Reading a nanobody interface through its mutants

The surface this nanobody covers is a largely helical face, with an adjoining loop, on a phage integrase N-terminal SAM-like domain-containing protein from Thiohalobacter sp. IOR34. It mixes exposed hydrophobic side chains with polar ones. Every structure here is modelled, and every verdict on binding is a prediction drawn from such models, not a measurement.

Target sequence: MTGIRLLDQVRNTIRALHYSRKTEQAYCYWIRHYIRFHQYRHPISLCNRDVARFLSHLALERRLSVTSQHQAFNALVFLYAEVLGKPLGKADGWVRESCSVLGHG

Starting nanobody: QVQLVESGGGLVRPGGSLRLSCAASGSISNIFIMGWYRQAPGKQRELVARIYSFGLTEYADSVKGRFTISRDNAKNAVYLQMNSLKPEDTAVYYCNALDISRHVSDYWGQGTQVTVSS

Structure prediction before any mutation:
Amino acid sequence: MTGIRLLDQVRNTIRALHYSRKTEQAYCYWIRHYIRFHQYRHPISLCNRDVARFLSHLALERRLSVTSQHQAFNALVFLYAEVLGKPLGKADGWVRESCSVLGHG
Amino acid sequence: QVQLVESGGGLVRPGGSLRLSCAASGSISNIFIMGWYRQAPGKQRELVARIYSFGLTEYADSVKGRFTISRDNAKNAVYLQMNSLKPEDTAVYYCNALDISRHVSDYWGQGTQVTVSS
Repeated sequence: MTGIRLLDQVRNTIRALHYSRKTEQAYCYWIRHYIRFHQYRHPISLCNRDVARFLSHLALERRLSVTSQHQAFNALVFLYAEVLGKPLGKADGWVRESCSVLGHG
Repeated sequence: QVQLVESGGGLVRPGGSLRLSCAASGSISNIFIMGWYRQAPGKQRELVARIYSFGLTEYADSVKGRFTISRDNAKNAVYLQMNSLKPEDTAVYYCNALDISRHVSDYWGQGTQVTVSS
């Protein structure tokens, strides 16, 4: 399963960077929920808009606290920058006008 | 350090309009999200609207169709046009920016009061 192997990579990266156990638990929690939200598609195939859809879900459907939403965002920034080597944002051509999602939004 | 400077709050009658402005200053290099949150007395701070660096916008259901968020990426500024204001919109409105340059940095403005009363 995509989630199992990716989470092992996440844990290994966190430990190699000497982050705390609390950080490891929090990041794995949010990354797991992010993967599940996108029907277990590997995050390397997702784009900035897919991050936004997850955050929208947390804010508008789950109505989580602002603190929780920002913790989730921190975990995803870490995932894309440190684990996948594809930092979020406009840096150097990672902006997409459209991305591969199930065609019905 | 980054400072968020807000303006545009005030007192208006129901059905009126206000425009909030927020500009980020200082050493900012990669803001991914800017937005507006609000907090009414006795309630948690809630998302009103936010805009991503790639142009996507999001709105709370309660403000959809009445509020419009826009962003000037060159100035690192965000604006909230609030039309058809209702007493339920009364709150302190906070500007927020999430910068992802080197570390995720979460910046908040001081807040500006919006009061809608008959």

Numbering runs sequentially along each chain, without an antibody scheme. Mutations are always in the binder, and each mutant is built from and compared with the incumbent, the best design so far.

We begin with p.Arg50Lys + p.Tyr52Ile + p.Leu56Tyr + p.Ile100Leu. Binder Arg50 hydrogen-bonds to target Gln69 and the Leu55 backbone, while Tyr52, Leu56 and Ile100 rest on target Ala52, Arg49 and the Phe73/Leu88 pair, respectively. On the matter of this mutant, predicted binding suffers greatly. No reliable pose emerges. Lysine may fail to reproduce arginine's branched hydrogen bonding, but the four changes cannot be separated.

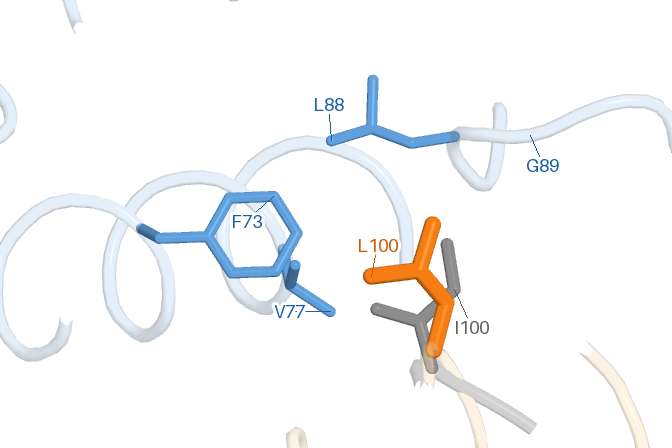
Here p.Ile100Leu is overlaid on the earlier pose near target Phe73 and Leu88, with the old side chain gray, the new orange and the target's residues blue. The close-ups each come from a single predicted structure, whose polar contacts are dashed; the description keeps to bonds found in a majority of the models.

Next comes p.Tyr52Asn + p.Phe54Tyr + p.Leu56Tyr + p.Ile100Met. Three of these positions have just been described; the other, Phe54, lies against target Asn48 and Arg49. If these changes are made, binding is likely to be far poorer. The model cannot place the binder with confidence. Losing the ring at position 52 is one possible cause.

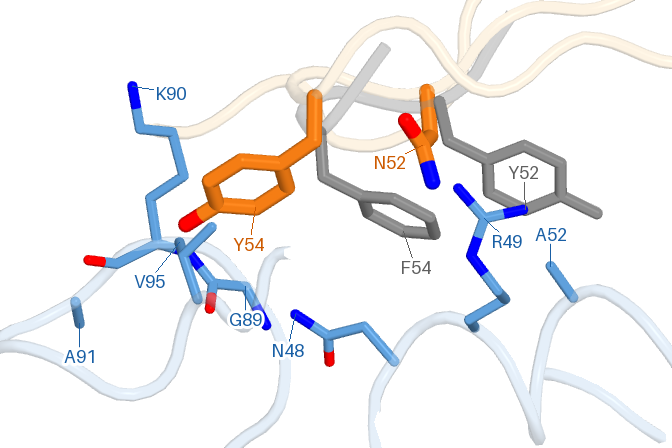
The p.Phe54Tyr and p.Tyr52Asn changes are overlaid on the earlier pose near target Asn48, Arg49 and Ala52.

In p.Ile33Ala + p.Glu58Lys + p.Tyr59Phe + p.Leu98Arg, the original residues meet, in order, target Phe73, Ser56, Leu60 (only faintly) and the His70/Phe73 pair. This mutant shows sharply reduced binding in the prediction. Its placement is uncertain; a charged arginine may be costly to bury where leucine meets two rings.

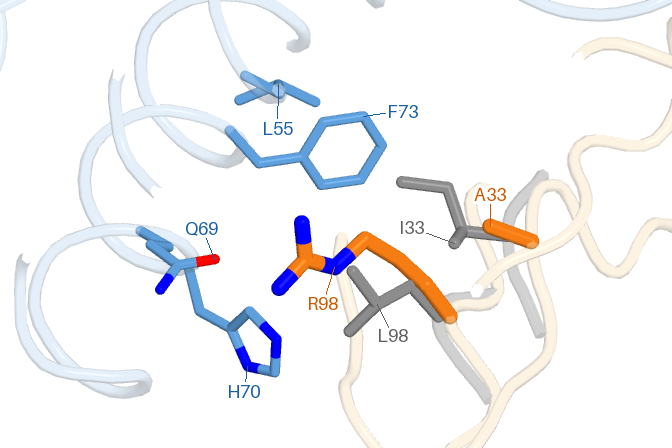
The p.Leu98Arg and p.Ile33Ala changes are overlaid on the earlier pose near target His70 and Phe73.

The mutation p.Val104Thr concerns a CDR3 valine touching target Phe73, Asn74 and Val77. Predicted binding moves neither up nor down appreciably, and the incumbent stays. Threonine keeps the Phe73 and Val77 contacts and hydrogen-bonds to Asn74, while binder Leu56 leaves target Arg49. The new bond perhaps only repays the cost of taking a hydroxyl out of water.

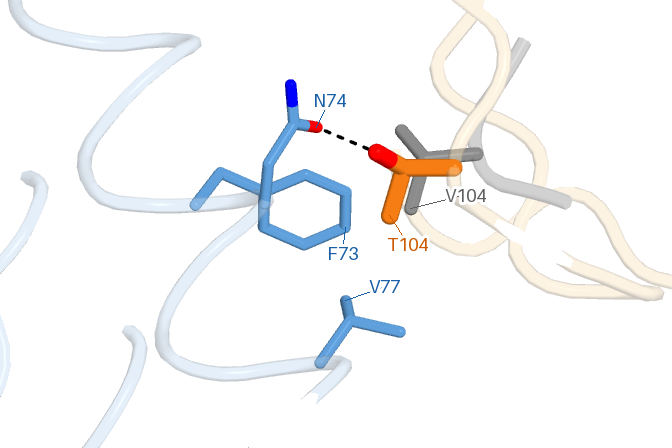
The p.Val104Thr change appears with target Phe73, Asn74 and Val77.

With p.Phe54Trp we return to the CDR2 ring beside target Asn48 and Arg49. The mutant gains predicted affinity and becomes the incumbent. Tryptophan touches Asn48 and Ala52, although binder Leu56 loses target Arg49 and binder Ile100 loses target Leu88. A broader ring may cover this helix better in the present setting, but the contacts do not clearly explain the gain.

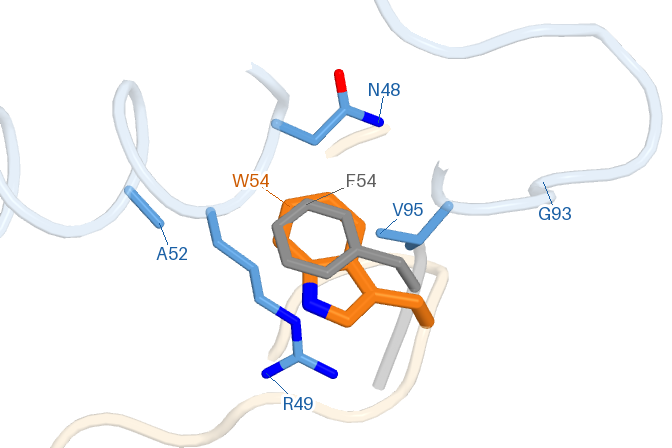
The p.Phe54Trp change appears with target Asn48, Arg49 and Ala52.

Consider p.Asn96Lys + p.Leu98Ile + p.Ile100Leu + p.Val104Phe, all in CDR3. Asn96 grazes target His70, and the other three gather around target Phe73, with Ile100 and Val104 also reaching Val77. The mutant is a weaker predicted binder than the incumbent. It adopts a different pose, with Phe104 against target Val66, Thr67 and His70, Ile98 only skimming the surface and Lys96 making no lasting contact. The large ring may not fit valine's former site.

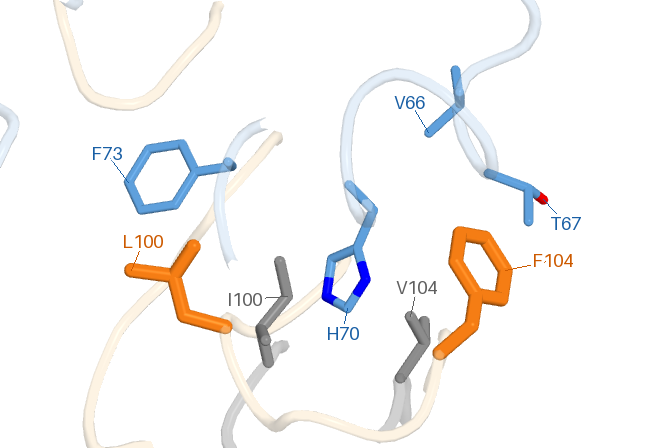
The p.Val104Phe and p.Ile100Leu changes appear near target Val66, His70 and Phe73, with the old binder laid onto the new pose.

Now take p.Phe32Tyr + p.Ser53Pro + p.Asn96Glu + p.Ile100Val. Phe32 sits among target Asn48, Phe73, Leu88 and Gly89; Ser53 has no steady partner, Asn96 grazes target His70, and Ile100 meets target Phe73 and Val77. Here predicted binding suffers severely. With no trustworthy pose, we can only suspect a hydroxyl in a greasy site or a proline distorting CDR2.

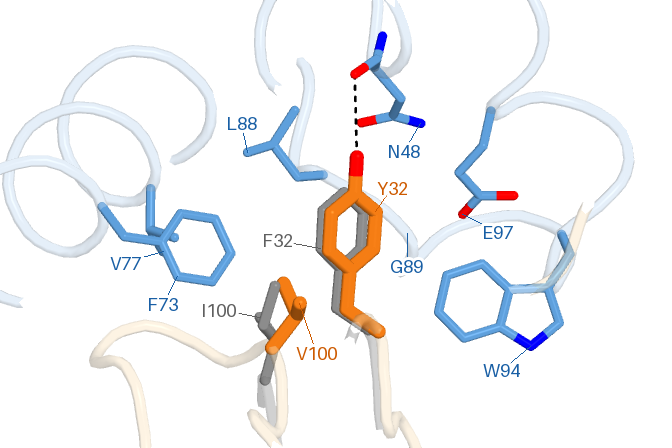
The p.Phe32Tyr and p.Ile100Val changes appear with target Asn48, Phe73, Val77 and Leu88.

The single mutation p.Tyr52Arg replaces the ring lying over target Ala52. If it is made, binding is expected to be much poorer. No dependable pose is found. Alanine's small side chain leaves a shallow surface that probably suits a flat ring, and all replacements tried here, isoleucine, asparagine and arginine, lack one.

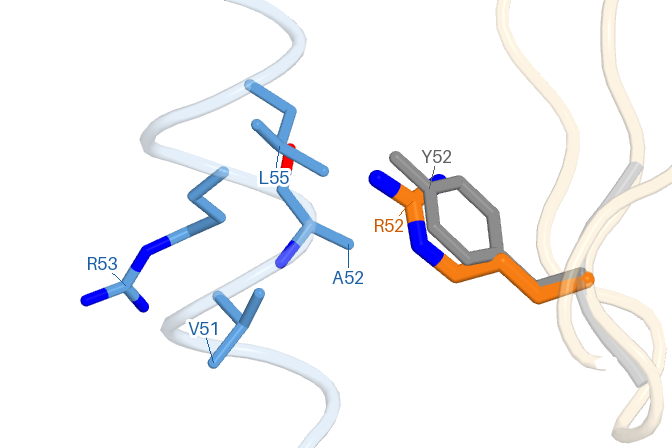
The p.Tyr52Arg change is overlaid on the earlier pose near target Ala52 and Arg53.

Next, p.Glu58Asp shortens an acidic side chain that rests on target Ser56. This mutant shows greatly reduced binding in the model. It has no convincing pose, and the contacts do not explain so large a response to one methylene group.

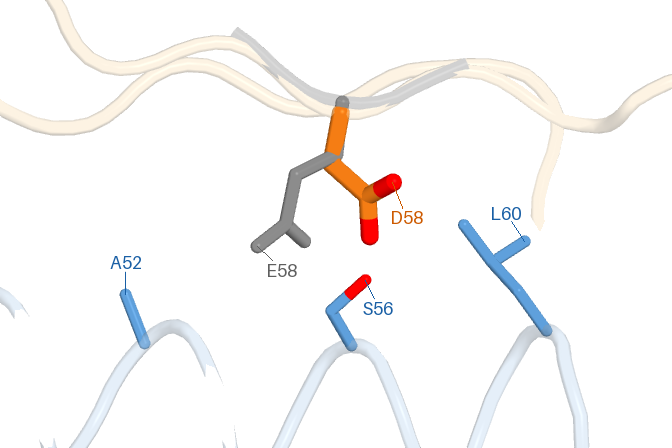
The p.Glu58Asp change is overlaid on the earlier pose near target Ser56 and Leu60.

In p.Asp106Gln, the original aspartate hydrogen-bonds to target His70. The predicted direction for binding is downward. Glutamine keeps that bond and adds packing, and binder Glu58 gains a bond to target Ser56, while binder Arg50 loses its bond to the target Leu55 backbone. Histidine may prefer a short, charged partner; a hydrogen bond alone appears insufficient.

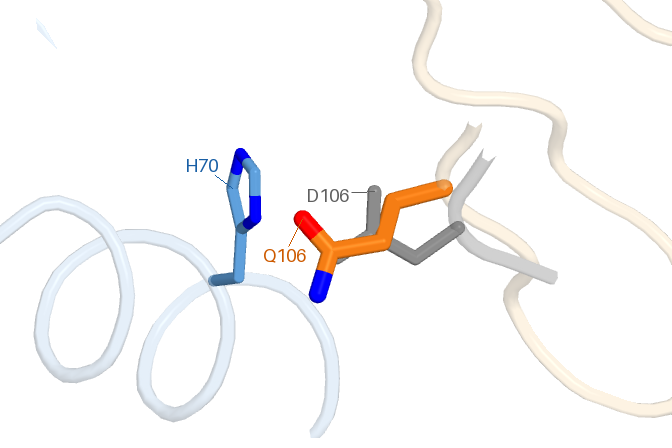
The p.Asp106Gln change appears with target His70.

We turn to p.Asn30Asp + p.Trp54Phe + p.Glu58Asp + p.Ser105Arg. Asn30 touches target Gly89, Trp54 target Asn48 and Ala52, and Glu58 target Ser56, while Ser105 has no steady contact. The mutant gains affinity in the prediction, and all four mutations pass into the new incumbent.

Binder Asp30 bonds to the target backbone at Ala91 and Gly93, and binder Ile31 lies against target Trp94 while pairing its backbone with Gly93 and Val95. Phe54 meets target Asn48, Arg49, Ala52 and Glu97, Asp58 bonds to target Ser56, and Arg105 stays unengaged. The strand-like pairing of CDR1 with the target loop plausibly drives the gain, though no mutation is isolated. Notice that Asp58, unfavorable alone, is accommodated in this company.

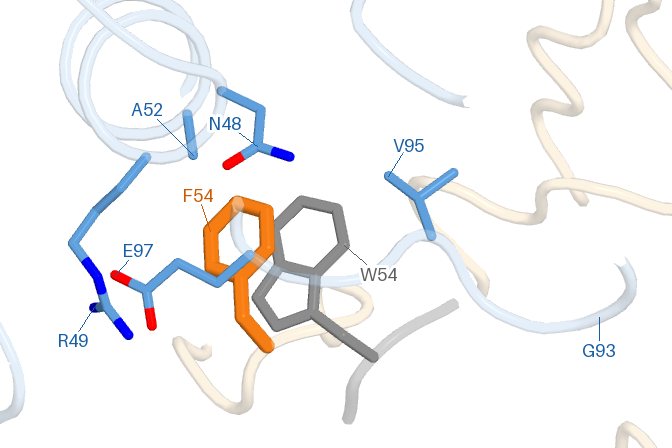
The p.Trp54Phe change appears with target Asn48, Arg49, Ala52 and Glu97.

Next is p.Ile31Met + p.Phe32Asp + p.Ile33Ala + p.Ser53Leu. Ile31 pairs with the target loop, Phe32 meets target Asn48, Val51, Phe73 and Val95, Ile33 brushes target Leu55, and Ser53 lies by target Trp94 and bonds to the Val95 backbone. This is a far weaker predicted binder than the incumbent. Its pose is unresolved. A carboxylate among hydrophobic groups is a likely liability, and leucine may crowd the loop.

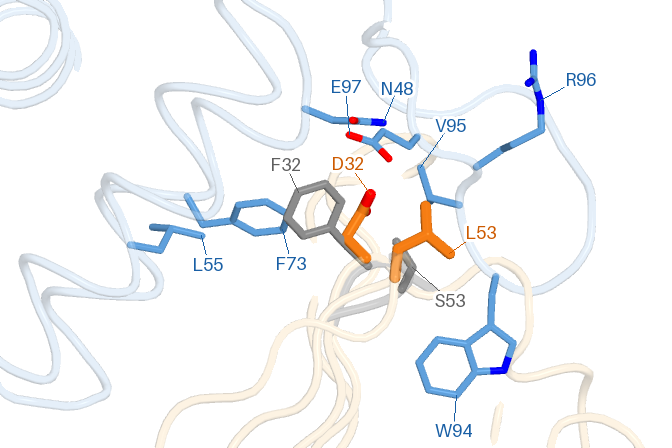
The p.Phe32Asp and p.Ser53Leu changes are overlaid on the earlier pose near target Phe73, Trp94 and Val95.

The mutation p.Val104Thr recurs in this background, where valine still touches target Phe73, Asn74 and Val77. Predicted binding is essentially unaffected, so valine stays. Threonine contacts Phe73 and Asn74, suggesting that either small, branched side chain fits.

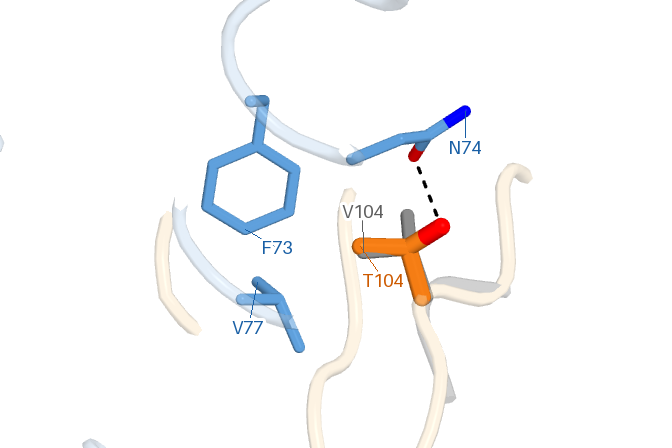
The p.Val104Thr change is shown beside target Phe73, Asn74 and Val77.

In p.Ile31Tyr + p.Phe32Ile + p.Asn96Ser + p.Leu98Trp, the first two positions hold the target's loop and its Val51/Phe73 patch, Asn96 grazes target His70, and Leu98 meets target His70 and Phe73. With these changes, binding is likely to be much poorer. The pose shifts: Trp98 adds target Gln69, but Tyr31 disengages, Ile32 makes only glancing contacts, and binder Asp30 loses its loop bonds. Extra bulk in CDR3 apparently cannot make up for a loosened CDR1.

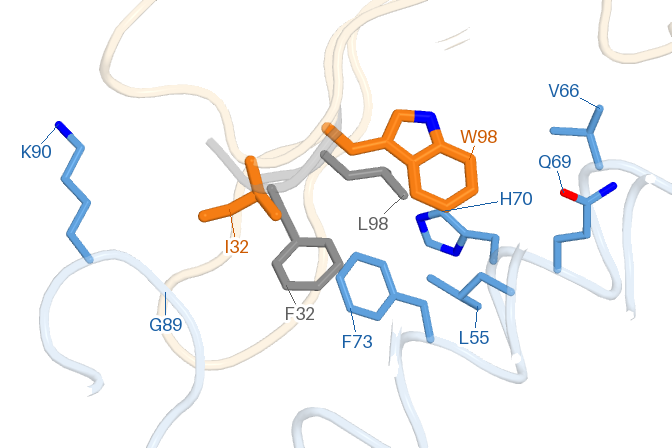
The p.Phe32Ile and p.Leu98Trp changes appear with target Gln69, His70, Phe73 and Gly89.

Now consider p.Phe32His + p.Arg50Lys + p.Phe54Pro + p.Asp58Gly. The two phenylalanines both touch target Asn48 and its hydrophobic neighbors, Arg50 bonds to target Leu55 and Gln69, and Asp58 bonds to target Ser56. The mutant shows a steep fall in computed binding. No credible pose remains, perhaps because packing and hydrogen bonds are disturbed together.

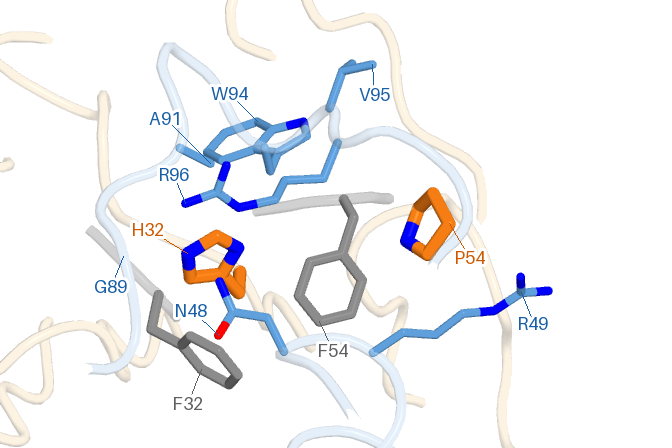
The p.Phe32His and p.Phe54Pro changes appear with target Asn48, Arg49 and Val95.

The mutation p.Phe54Tyr adds a hydroxyl to the ring touching target Asn48, Arg49, Ala52 and Glu97. The predicted trend in binding is downward. Tyrosine bonds to the Asn48 backbone but loses Glu97. Since both phenylalanine and tryptophan have served here, the site may welcome a ring yet accommodate a hydroxyl at its tip poorly.

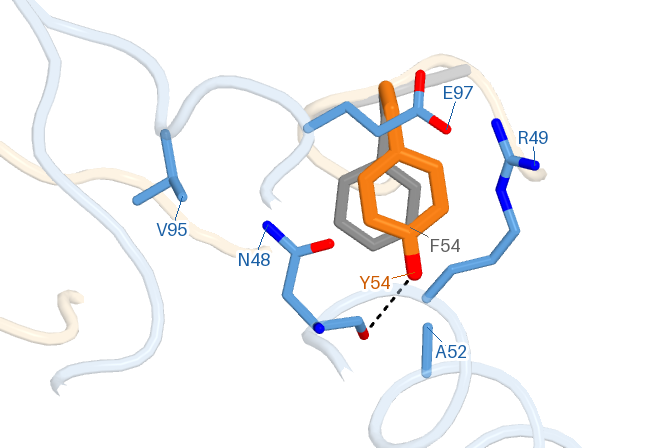
The p.Phe54Tyr change appears with target Asn48, Arg49, Ala52 and Glu97.

In p.Met34His + p.Phe54Glu + p.Ile100Asp + p.Val104Tyr, Met34 starts against target Trp94, Phe54 on the target's Asn48 to Ala52 stretch, and Ile100 and Val104 by target Phe73 and Val77. The mutant loses predicted affinity. Asp100 bonds to the target Gly89 backbone and Tyr104 to target Asn74, but both leave Phe73 and Val77. His34 disengages, Glu54 loses target Ala52, and several CDR1 bonds to the loop disappear. The new polar contacts seem a poor exchange.

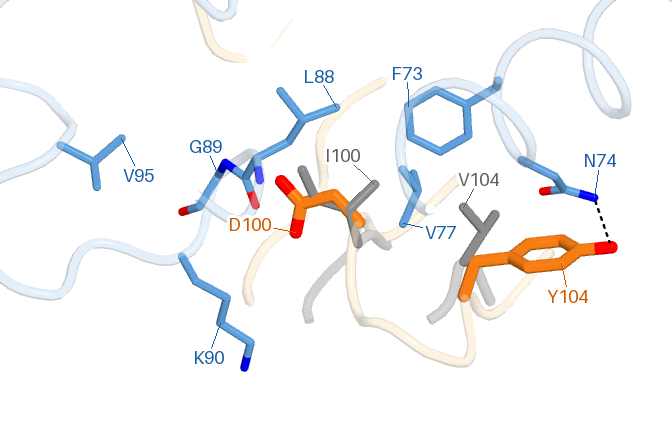
The p.Ile100Asp and p.Val104Tyr changes appear with target Phe73, Asn74, Val77 and Gly89.

Take p.Asp30Asn + p.Ile33Ala + p.Ile100Ser + p.Val104Thr. Asp30 bonds to target Ala91 and Gly93, Ile33 brushes target Leu55, Ile100 meets target Phe73, Val77, Leu88, Gly89 and Val95, and Val104 meets target Phe73, Asn74 and Val77. The mutant is a stronger predicted binder than the incumbent and replaces it.

Asn30 bonds to the target backbone at Gly89 and Ala91, Thr104 bonds to target Asn74, and Ala33 and Ser100 touch only lightly. In the framework, Tyr37 gains a bond to target Gln69, while Arg45 and Leu47 reach target Val66 and Ala59; binder Arg50 loses its bond to target Leu55. Smaller side chains may let the binder settle differently, but no single change earns the credit.

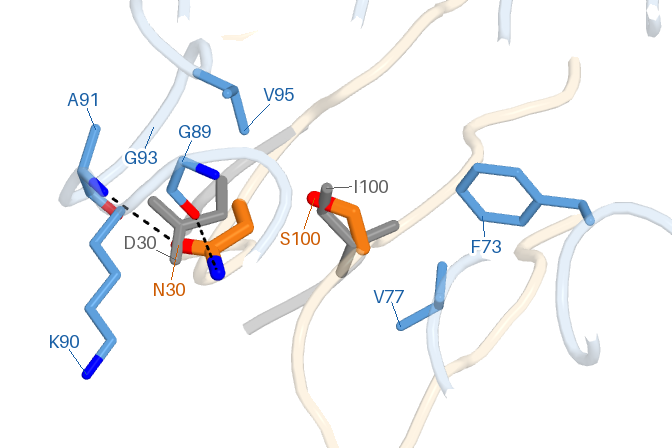
The p.Asp30Asn and p.Ile100Ser changes appear with target Phe73, Val77, Gly89 and Ala91.

That mutant is the best overall, with a confidently modelled interface and predicted binding far better than the start. Positions 30 and 54 have reverted, leaving p.Ile33Ala + p.Glu58Asp + p.Ile100Ser + p.Val104Thr + p.Ser105Arg.

Final nanobody: QVQLVESGGGLVRPGGSLRLSCAASGSISNIFAMGWYRQAPGKQRELVARIYSFGLTDYADSVKGRFTISRDNAKNAVYLQMNSLKPEDTAVYYCNALDSSRHTRDYWGQGTQVTVSS

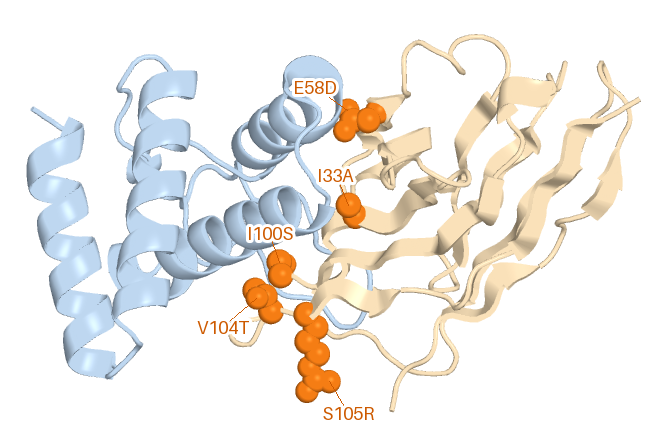
The final complex shows the target in pale blue, the binder in pale orange and side chains differing from the start as orange spheres.

What does this target want? The predictions favor a CDR1 backbone, at binder positions 28 to 31, paired with the target's Gly93 to Val95 loop, with Ile31 and Met34 against target Trp94. They favor aromatic rings at binder 52 and 54 over target Asn48 to Ala52, a short acid at 106 facing target His70, and valine or threonine at 104 beside target Asn74. Binder Phe32 and Leu98 cover target Phe73 and look worth keeping, though neither was changed alone. The framework contributes around target Leu60, Val66 and Gln69, and binder Glu46 and Arg102 form salt bridges with target Arg63 and Glu82.

Small residues are acceptable at binder 33 and 100, and Asp58 suits target Ser56 only in some backgrounds. The predictions disfavor arginine at binder 52, tyrosine at 54 and glutamine at 106, and, less certainly, charges against target Phe73 or large rings at binder 104. An added hydrogen bond is no guarantee of better predicted binding.